Scientist: The target is an anti-sigma regulatory factor from Actinomycetes: MTGHEPATVTRLSRPDIDITVPADGAYLSVLRTAAAGLAARLDFTLDDIEDLRVAVDEACSILLAQASDGRLRCTFTVSDASLTVAARVPSHDPRPPTQDGFAWTVLTALATKVEVKVVSPSTGGHDLVICLTHARSTDPAS

The starting antibody Fv has a heavy chain (HC) and a light chain (LC), each numbered sequentially: VH: QVQLVQSGAEVKKPGASVKVSCKAFGYNFLESIIHWVRQAPGQGLEWVGWIIPSYGRTNYAQKFQGRVTMTRDTSISTAYMELSRLRSDDTAVYYCARLSNVPRNPDIWGQGTMVTVSS VL: DIQMTQSPSSVSASVGDRVTIACRASESVRNLLNWYQQRPGKAPQLLIYAATNLESGVPSRFSGSGSGTDFTLTINSLQPEDFATYYCQQALGRTFTFGGGTKLEIK

Co-folded model of the target and the binder:
């Protein structure tokens, strides 16, 4: 069995938490709780934790409005002083997550970085993805 | 129809505080972020901070940290900015604004409130 | 806070001219850059949002371009009503900062 990759590749972006819930607002509390718990472990301030919780809500709200079936998947990745949340829903429409509503405005005001993606899996259809990153307040960019 | 209406001009002495109000009409106050922006006579625009009325969350420009407090009363669709320990270089027109980059929520500015700080 | 630098601080031009105004951010603001017009004695008015999108009611002679740190407002074929002060404003993250302004004067 050959070792198949350089040591640097073994630090792959495996998420620390991977949660799938129905694509329904009633389940967002699970995602908020996970985000808050991870942020608390990173010694985020109470304000940073609340900002992250709201950012997760707003990101998921954008995705739920465009979702085509009943699944919302969130992965949470911890790095040195930041937390990255990648939220994903399937959609019939290849258009990216909307960036011109109130939810987007709040999301970008509260998160350190926000990116959107549209992924086309080999099984057909589209996945709409919002990746948000929130850095602890010691980040000079925030 | 859609507008932000601010309280009237104020004259204050150095060391005092001022509280400017900004009442929203014709739209859902909770679906916006309210910014405060000031402009000293003959100078450019200076961002003071924002408040998210639905959450009460605020963020202030570093220059104003510790001197500014932004609040709101959602029952009367009104935002407030209070600036304390006033000095003569705080003399400016203070605007509230719904700064929005979405087509259905256009940018809305209040008429401005002149605050004059003089001994 | 992200610093926004506008150039030039003033420009003289004639009706019909094409004018460009530059705005540079101290760090990337991606496309989250707005342009405002302010006439004397009036509140500012949004012209361009998200670097390139015209606000409703803004004439097509206005256009915005750029991303990251470097942005440009272009006015094609100046009209008498375009003589005003123009501000860029970054909308990234938790703070919002304005450029110093560019005063557009009739030549």
């Amino acid at each position: 069995m050959t070792g198949h990759e350089p040591a640097t590749v073994t630090r792959l972006s495996r998420p620390d938490i991977d949660i799938t819930v129905p694509a329904d607002g009633a389940y967002l509390s699970v995602l908020r709780t996970a985000a808050a718990g991870l942020a608390a472990r990173l010694d985020f301030t109470l304000d940073d934790i609340e900002d992250l919780r709201v950012a997760v809500d707003e990101a998921c709200s954008i995705l739920l409005a465009q979702a085509s079936d009943g699944r919302l998947r969130c992965t949470f990745t911890v790095s040195d002083a930041s937390l990255t949340v990648a939220a994903r829903v399937p959609s019939h429409d290849p258009r990216p997550p909307t960036q011109d509503g109130f939810a987007w405005t709040v999301l970008t005001a509260l998160a350190t970085k926000v990116e959107v993606k549209v992924v086309s899996p080999s099984t057909g259809g589209h996945d709409l993805v919002i990746c948000l990153t929130h850095a602890r307040s010691t980040d000079p960019a925030s | 129809q859609v507008q932000l209406v601010q309280s009237g001009a104020e004259v204050k002495k150095p060391g005092a505080s001022v509280k400017v109000s900004c009442k929203a009409f014709g739209y859902n106050f909770l679906e916006s972020i309210i910014h405060w922006v000031r402009q000293a006579p003959g100078q450019g625009l200076e961002w003071v901070g924002w408040i998210i009325p639905s959450y009460g969350r605020t963020n202030y420009a570093q220059k104003f940290q510790g001197r500014v407090t932004m609040t709101r009363d959602t029952s009367i669709s009104t935002a407030y900015m209070e600036l304390s320990r006033l000095r003569s270089d705080d003399t400016a027109v203070y605007y509230c604004a719904r700064l929005s980059n979405v087509p259905r929520n256009p940018d809305i500015w209040g008429q401005g409130t002149m605050v004059t700080v003089s001994s | 806070d992200i610093q926004m630098t506008q150039s030039p601080s003033s420009v003289s031009a004639s009706v019909g001219d094409r004018v460009t105004i530059a705005c540079r951010a101290s760090e990337s603001v991606r496309n989250l850059l707005n342009w405002y017009q302010q006439r004397p004695g009036k509140a500012p008015q949004l012209l361009i949002y998200a670097a390139t999108n015209l606000e409703s009611g803004v004439p097509s002679r206005f256009s915005g371009s750029g991303s990251g740190t470097d942005f440009t407002l272009t006015i094609n074929s100046l009209q008498p009503e375009d003589f005003a002060t123009y501000y860029c404003q970054q909308a990234l993250g938790r703070t919002f900062t304005f450029g110093g302004g560019t005063k557009l004067e009739i030549k």

Colleague: Every structure and binding effect here is a computer prediction, not a measurement.

Scientist: What does the first round's swap, HC Y55F in CDR-H2, do?

Colleague: It ranks worse than the start. HC Tyr55 rests against target Val54 and hydrogen-bonds to target Glu58. Phenylalanine keeps the ring but lacks the hydroxyl, so losing that bond is the likely cost, though the variant has no reliable pose to confirm it.

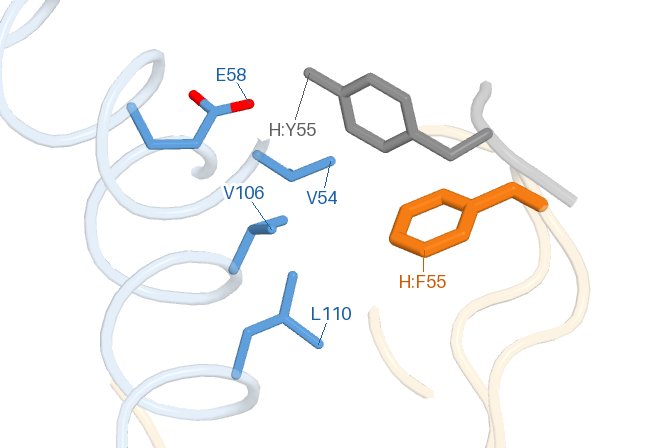
HC Y55F, with the old side chain gray, the new one orange, and target Val54, Glu58, Val106 and Leu110 blue. The close-ups each come from a single predicted structure, whose polar contacts are dashed; the text follows the consensus of the predictions, so the two can differ.

Scientist: And HC Y55W, at the same position?

Colleague: That ranks far worse than the start. Its placement is uncertain, but tryptophan is bulkier and carries its hydrogen-bond donor elsewhere. It probably cannot fit against target Val54 and reach target Glu58 at once, as tyrosine does.

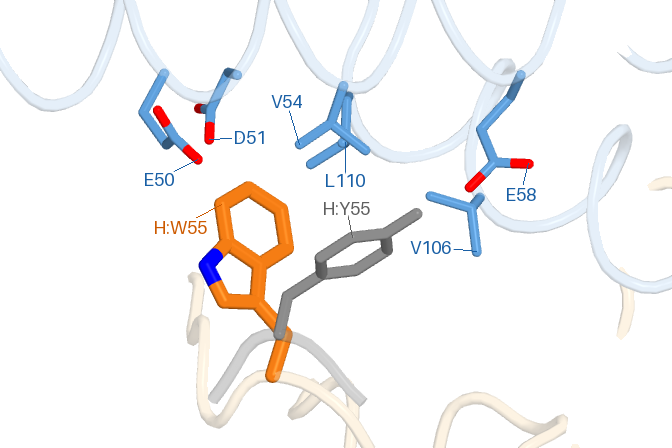
HC Y55W among target Glu50, Asp51, Val54, Glu58, Val106 and Leu110.

Scientist: How does HC S32L, in CDR-H1, fare?

Colleague: Worse than the starting design. HC Ser32 only grazes target Phe102. Leucine might seem a natural partner for that ring, but no dependable pose emerges. A branched, nonpolar side chain may be a poor match for this edge of the interface.

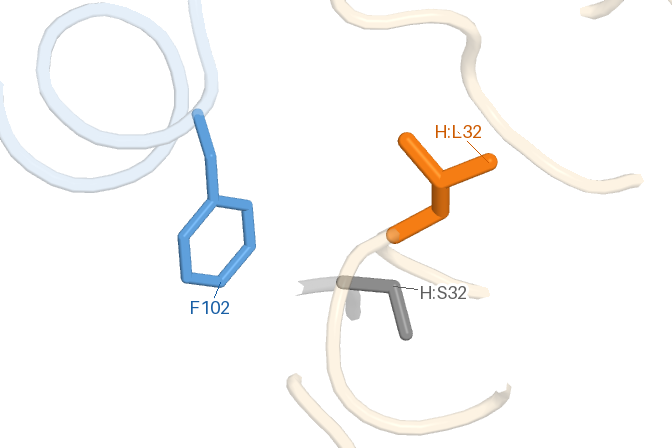
HC S32L beside target Phe102.

Scientist: What about LC G93E, in CDR-L3?

Colleague: It ranks worse, so the start stays in place. LC Gly93 makes a backbone-to-backbone hydrogen bond with target Thr108. Glycine permits close approaches and backbone angles that other residues resist, so glutamate may disturb that bond, although its own contacts are unresolved.

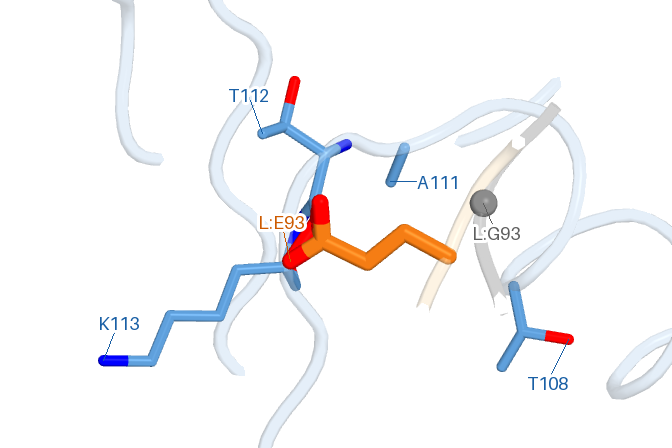
LC G93E with target Thr108, Ala111, Thr112 and Lys113.

Scientist: The next round pairs HC R57Y in CDR-H2 with HC P103L in CDR-H3. What happens?

Colleague: Together they rank far worse than the start. HC Arg57 lies against target Asp51 and forms a salt bridge with it, while HC Pro103 just brushes target Asp100. Tyrosine cannot replace the positive charge, which is a plausible cause. With two swaps and no trustworthy pose, though, neither can be singled out.

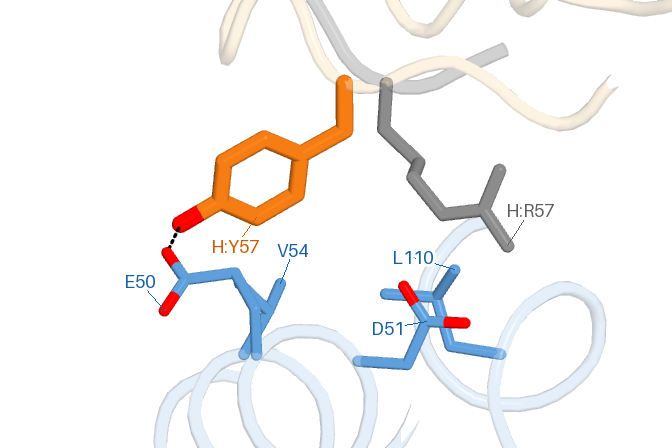
HC R57Y near target Glu50, Asp51, Val54 and Leu110.

Scientist: What comes of HC I52V, in CDR-H2?

Colleague: A far worse ranking than the start. HC Ile52 makes a hydrophobic contact with target Leu110. Valine is just one carbon smaller, yet the variant cannot be placed with confidence. I infer that the contact needs isoleucine's full reach.

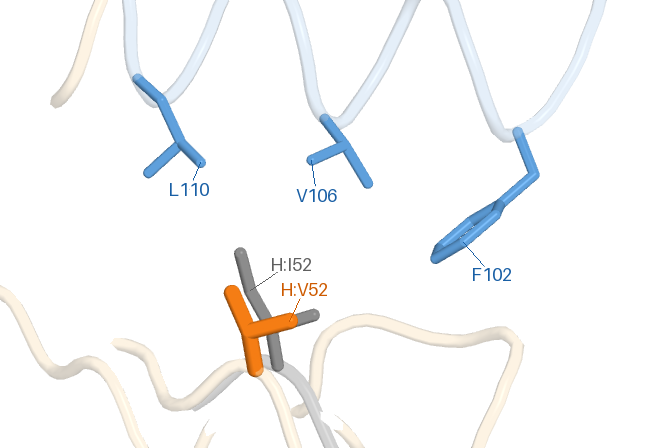
HC I52V with target Phe102, Val106 and Leu110.

Scientist: And HC W50N, in the same loop?

Colleague: It also ranks far worse than the start. HC Trp50 sits against target Ala109, whose small methyl group lets a broad ring come close. The new contacts are unclear, but a short, polar asparagine would probably leave that surface uncovered.

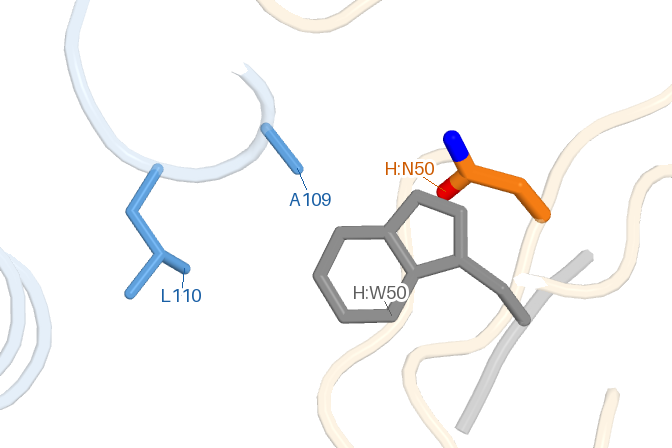
HC W50N next to target Ala109 and Leu110.

Scientist: How does HC S32F do together with LC R94I, in CDR-L3?

Colleague: Against the start, the pair ranks far worse. LC Arg94 forms salt bridges with target Asp48 and Asp51, and both touches and hydrogen-bonds to target His134. Isoleucine offers neither the charge nor the side-chain donors. Phenylalanine meanwhile adds bulk where HC Ser32 skims target Phe102. The pose is uncertain, and either swap could contribute.

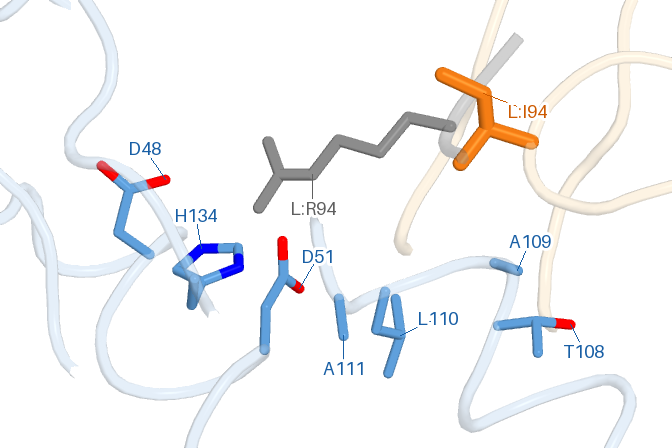
LC R94I with target residues including Asp48, Asp51, Leu110 and His134.

Scientist: What if HC S32L comes with LC E27M, in CDR-L1?

Colleague: That combination ranks far worse than the start, whereas HC S32L alone does less harm. This suggests that LC E27M adds a penalty, at least alongside the leucine. The contacts don't explain it: LC Glu27 has no consistent partner on the target, and the variant has no reliable pose.

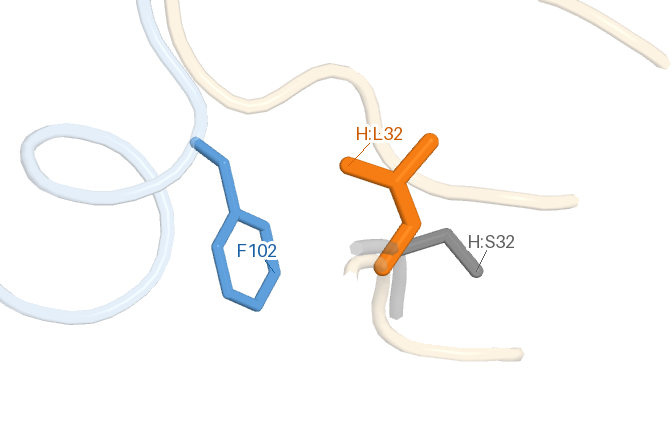
HC S32L near target Phe102, with the variant laid onto the earlier design's pose.

Scientist: Where does HC I33E, in CDR-H1, land?

Colleague: It ranks far worse than the starting design. HC Ile33 nestles against target Thr105 and Val106 on a helix. Glutamate's position is unresolved, but it would presumably bring a charge onto a largely nonpolar patch, giving up water without finding an opposite charge.

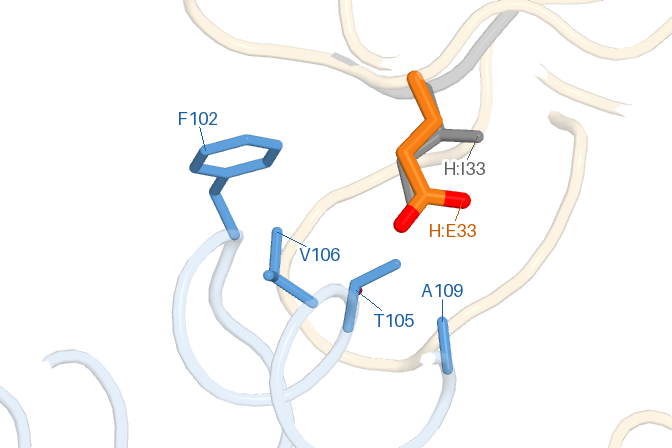
HC I33E with target Phe102, Thr105, Val106 and Ala109, the variant laid onto the earlier design's pose.

Scientist: Back in CDR-H2, what does HC I52W do?

Colleague: The design ranks far worse than the start. Tryptophan is hydrophobic too, but it yields no convincing replacement for isoleucine's contact with target Leu110. Since both a smaller and a larger side chain lose ground, shape seems to matter here as well as greasiness.

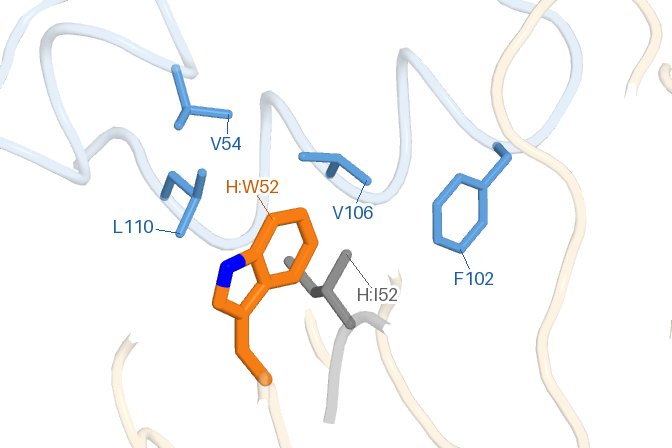
HC I52W among target Val54, Phe102, Val106 and Leu110.

Scientist: How about HC R104K, in CDR-H3?

Colleague: It ranks better and becomes the best design so far. HC Arg104 has no lasting contact with the target, while lysine lightly touches target Asp100. A slimmer positive side chain may sit more easily near that acid, though no salt bridge is predicted.

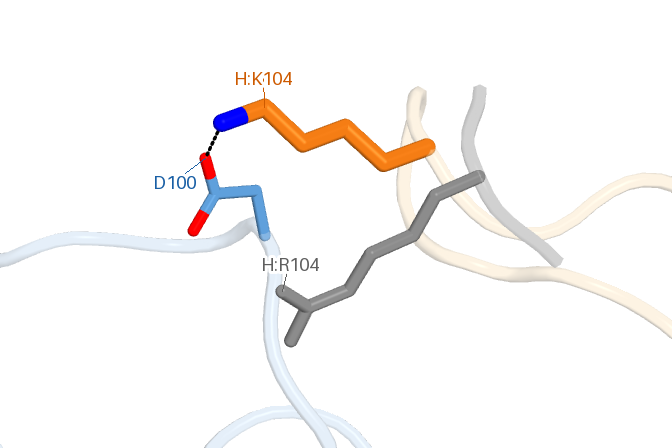
HC R104K beside target Asp100, with the old binder laid onto the new pose.

Scientist: With HC Lys104 carried forward, what does HC I52Y give?

Colleague: A variant that ranks far worse than the best design so far. As with valine and tryptophan, the contact with target Leu110 gives way to an uncertain pose. A flat ring with a polar tip probably cannot fill the space the way branched isoleucine does.

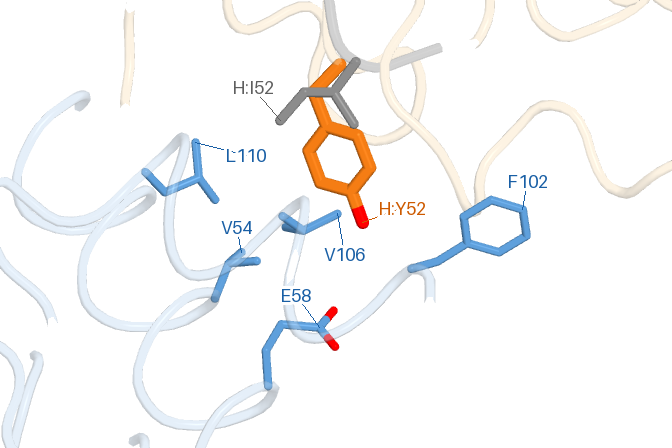
HC I52Y with target Val54, Glu58, Phe102, Val106 and Leu110.

Scientist: And HC N101M, in CDR-H3?

Colleague: That ranks worse than the best design so far, so asparagine stays. Neither residue holds a steady contact with the target in this round, which leaves the cost of trading a polar amide for a longer, nonpolar chain unexplained.

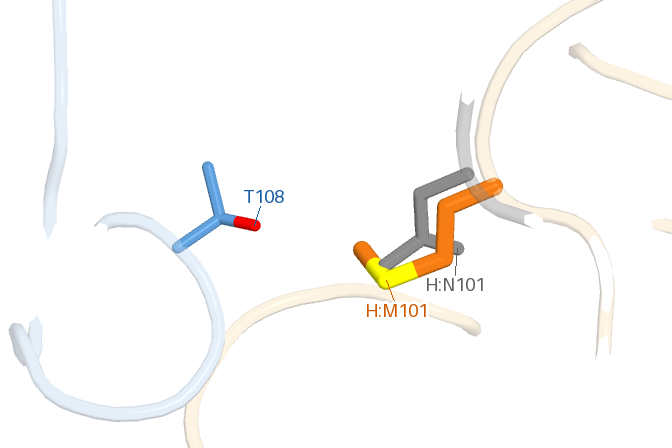
HC N101M with target Thr108.

Scientist: What happens with HC S32H, in CDR-H1?

Colleague: It ranks far better and joins HC R104K in the best design so far. Histidine, like serine, only grazes target Phe102. The new contacts come from HC Asn101, which now settles against target Gly101 and Phe102 and hydrogen-bonds to target Thr105. Histidine's polar ring may help position CDR-H3 in a way that serine and leucine do not, so its benefit looks indirect.

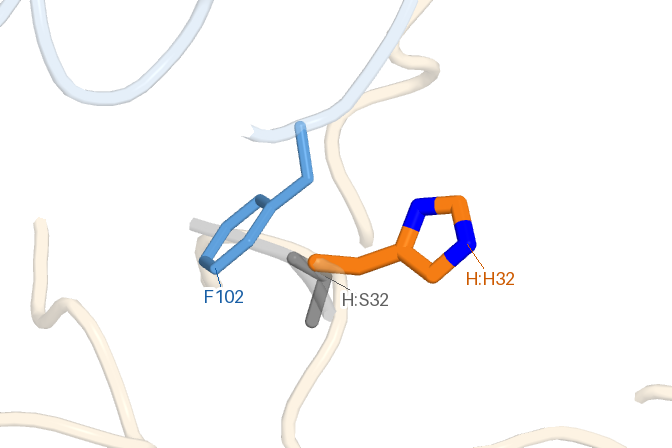
HC S32H beside target Phe102.

Scientist: On that background, how do HC P103A and HC P106L, both in CDR-H3, fare?

Colleague: The pair ranks better, and both are kept. Neither position contacts the target consistently, before or after. Nearby, HC Asn101 gains a backbone-to-backbone hydrogen bond with target Gly101, while HC Val102 loses its contact with target Asp100. Proline restricts the backbone, so replacing two may let the loop settle differently, but their shares cannot be separated.

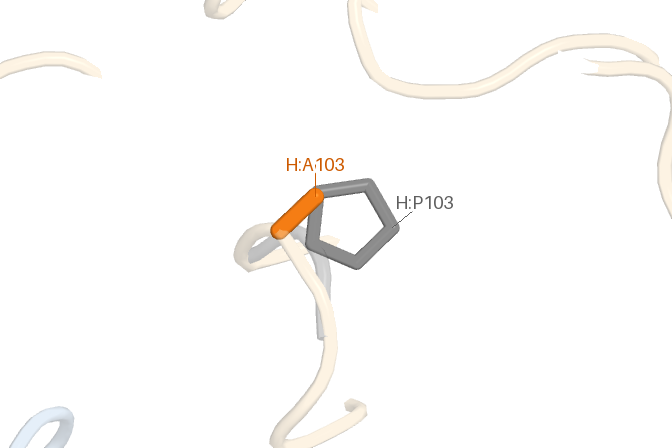
HC P103A, with no target residue close enough to be drawn.

Scientist: What does HC G56D, in CDR-H2, do?

Colleague: It ranks better than the best design so far and is kept. Neither glycine nor aspartate holds onto the target, but the neighbors' contacts shift. HC Trp50 now also meets target Leu110, and HC Tyr55 leans against target Glu58. HC Arg57 gains a hydrogen bond to the backbone of target Asp47 and stops packing against target Asp51, while keeping that salt bridge. Aspartate may steady the loop in a shape that presents these side chains better.

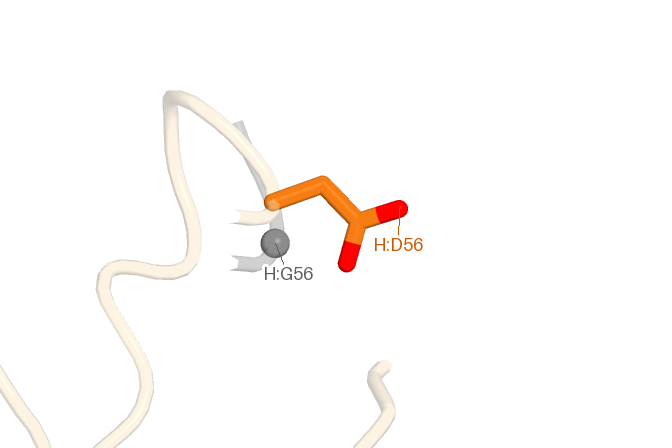
HC G56D, with no target residue near enough to appear.

Scientist: Which design is best overall?

Colleague: The one with HC S32H, G56D, P103A, R104K and P106L and an unchanged LC. It ranks far better than the start, and its interface is predicted with confidence: VH: QVQLVQSGAEVKKPGASVKVSCKAFGYNFLEHIIHWVRQAPGQGLEWVGWIIPSYDRTNYAQKFQGRVTMTRDTSISTAYMELSRLRSDDTAVYYCARLSNVAKNLDIWGQGTMVTVSS VL: DIQMTQSPSSVSASVGDRVTIACRASESVRNLLNWYQQRPGKAPQLLIYAATNLESGVPSRFSGSGSGTDFTLTINSLQPEDFATYYCQQALGRTFTFGGGTKLEIK

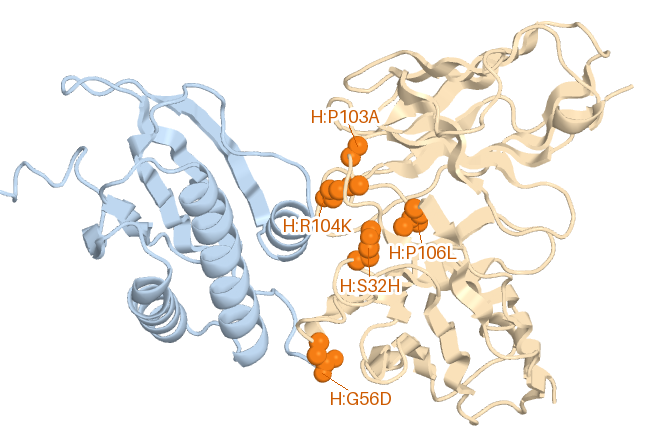
The whole final complex, with the target pale blue, the binder pale orange and side chains that differ from the start as orange spheres.

Scientist: So what does this target want from a binder?

Colleague: The predictions favor closely fitted hydrophobic side chains over its helical surface. HC Trp50 covers target Ala109 and Leu110, HC Ile52 fits against target Phe102, Val106 and Leu110, and HC Leu99 meets target Thr105. At HC position 55 they favor tyrosine, which lies against target Val54 and Val106 and offers its hydroxyl to target Glu58.

Toward the target's acidic patch, they favor arginines. HC Arg57 forms salt bridges with target Asp47 and Asp51, while LC Arg94 pairs with target Asp51 and hydrogen-bonds to the backbone of target Ala109. Both are replaced only in double swaps, so their individual weight is less certain.

In CDR-H3, HC Asn101 supplies a compact polar partner for target Gly101, Phe102 and Thr105. Residues with little or no direct contact matter too, perhaps by shaping the loops: HC His32 above all, then HC Asp56, HC Lys104 and the pair of HC Ala103 and Leu106.

The predictions argue against resizing HC Ile52, replacing HC Trp50 with a small polar residue, or exchanging HC Tyr55 for phenylalanine or tryptophan. They also disfavor glutamate in place of HC Ile33 or LC Gly93, leucine at HC position 32 and methionine at HC position 101.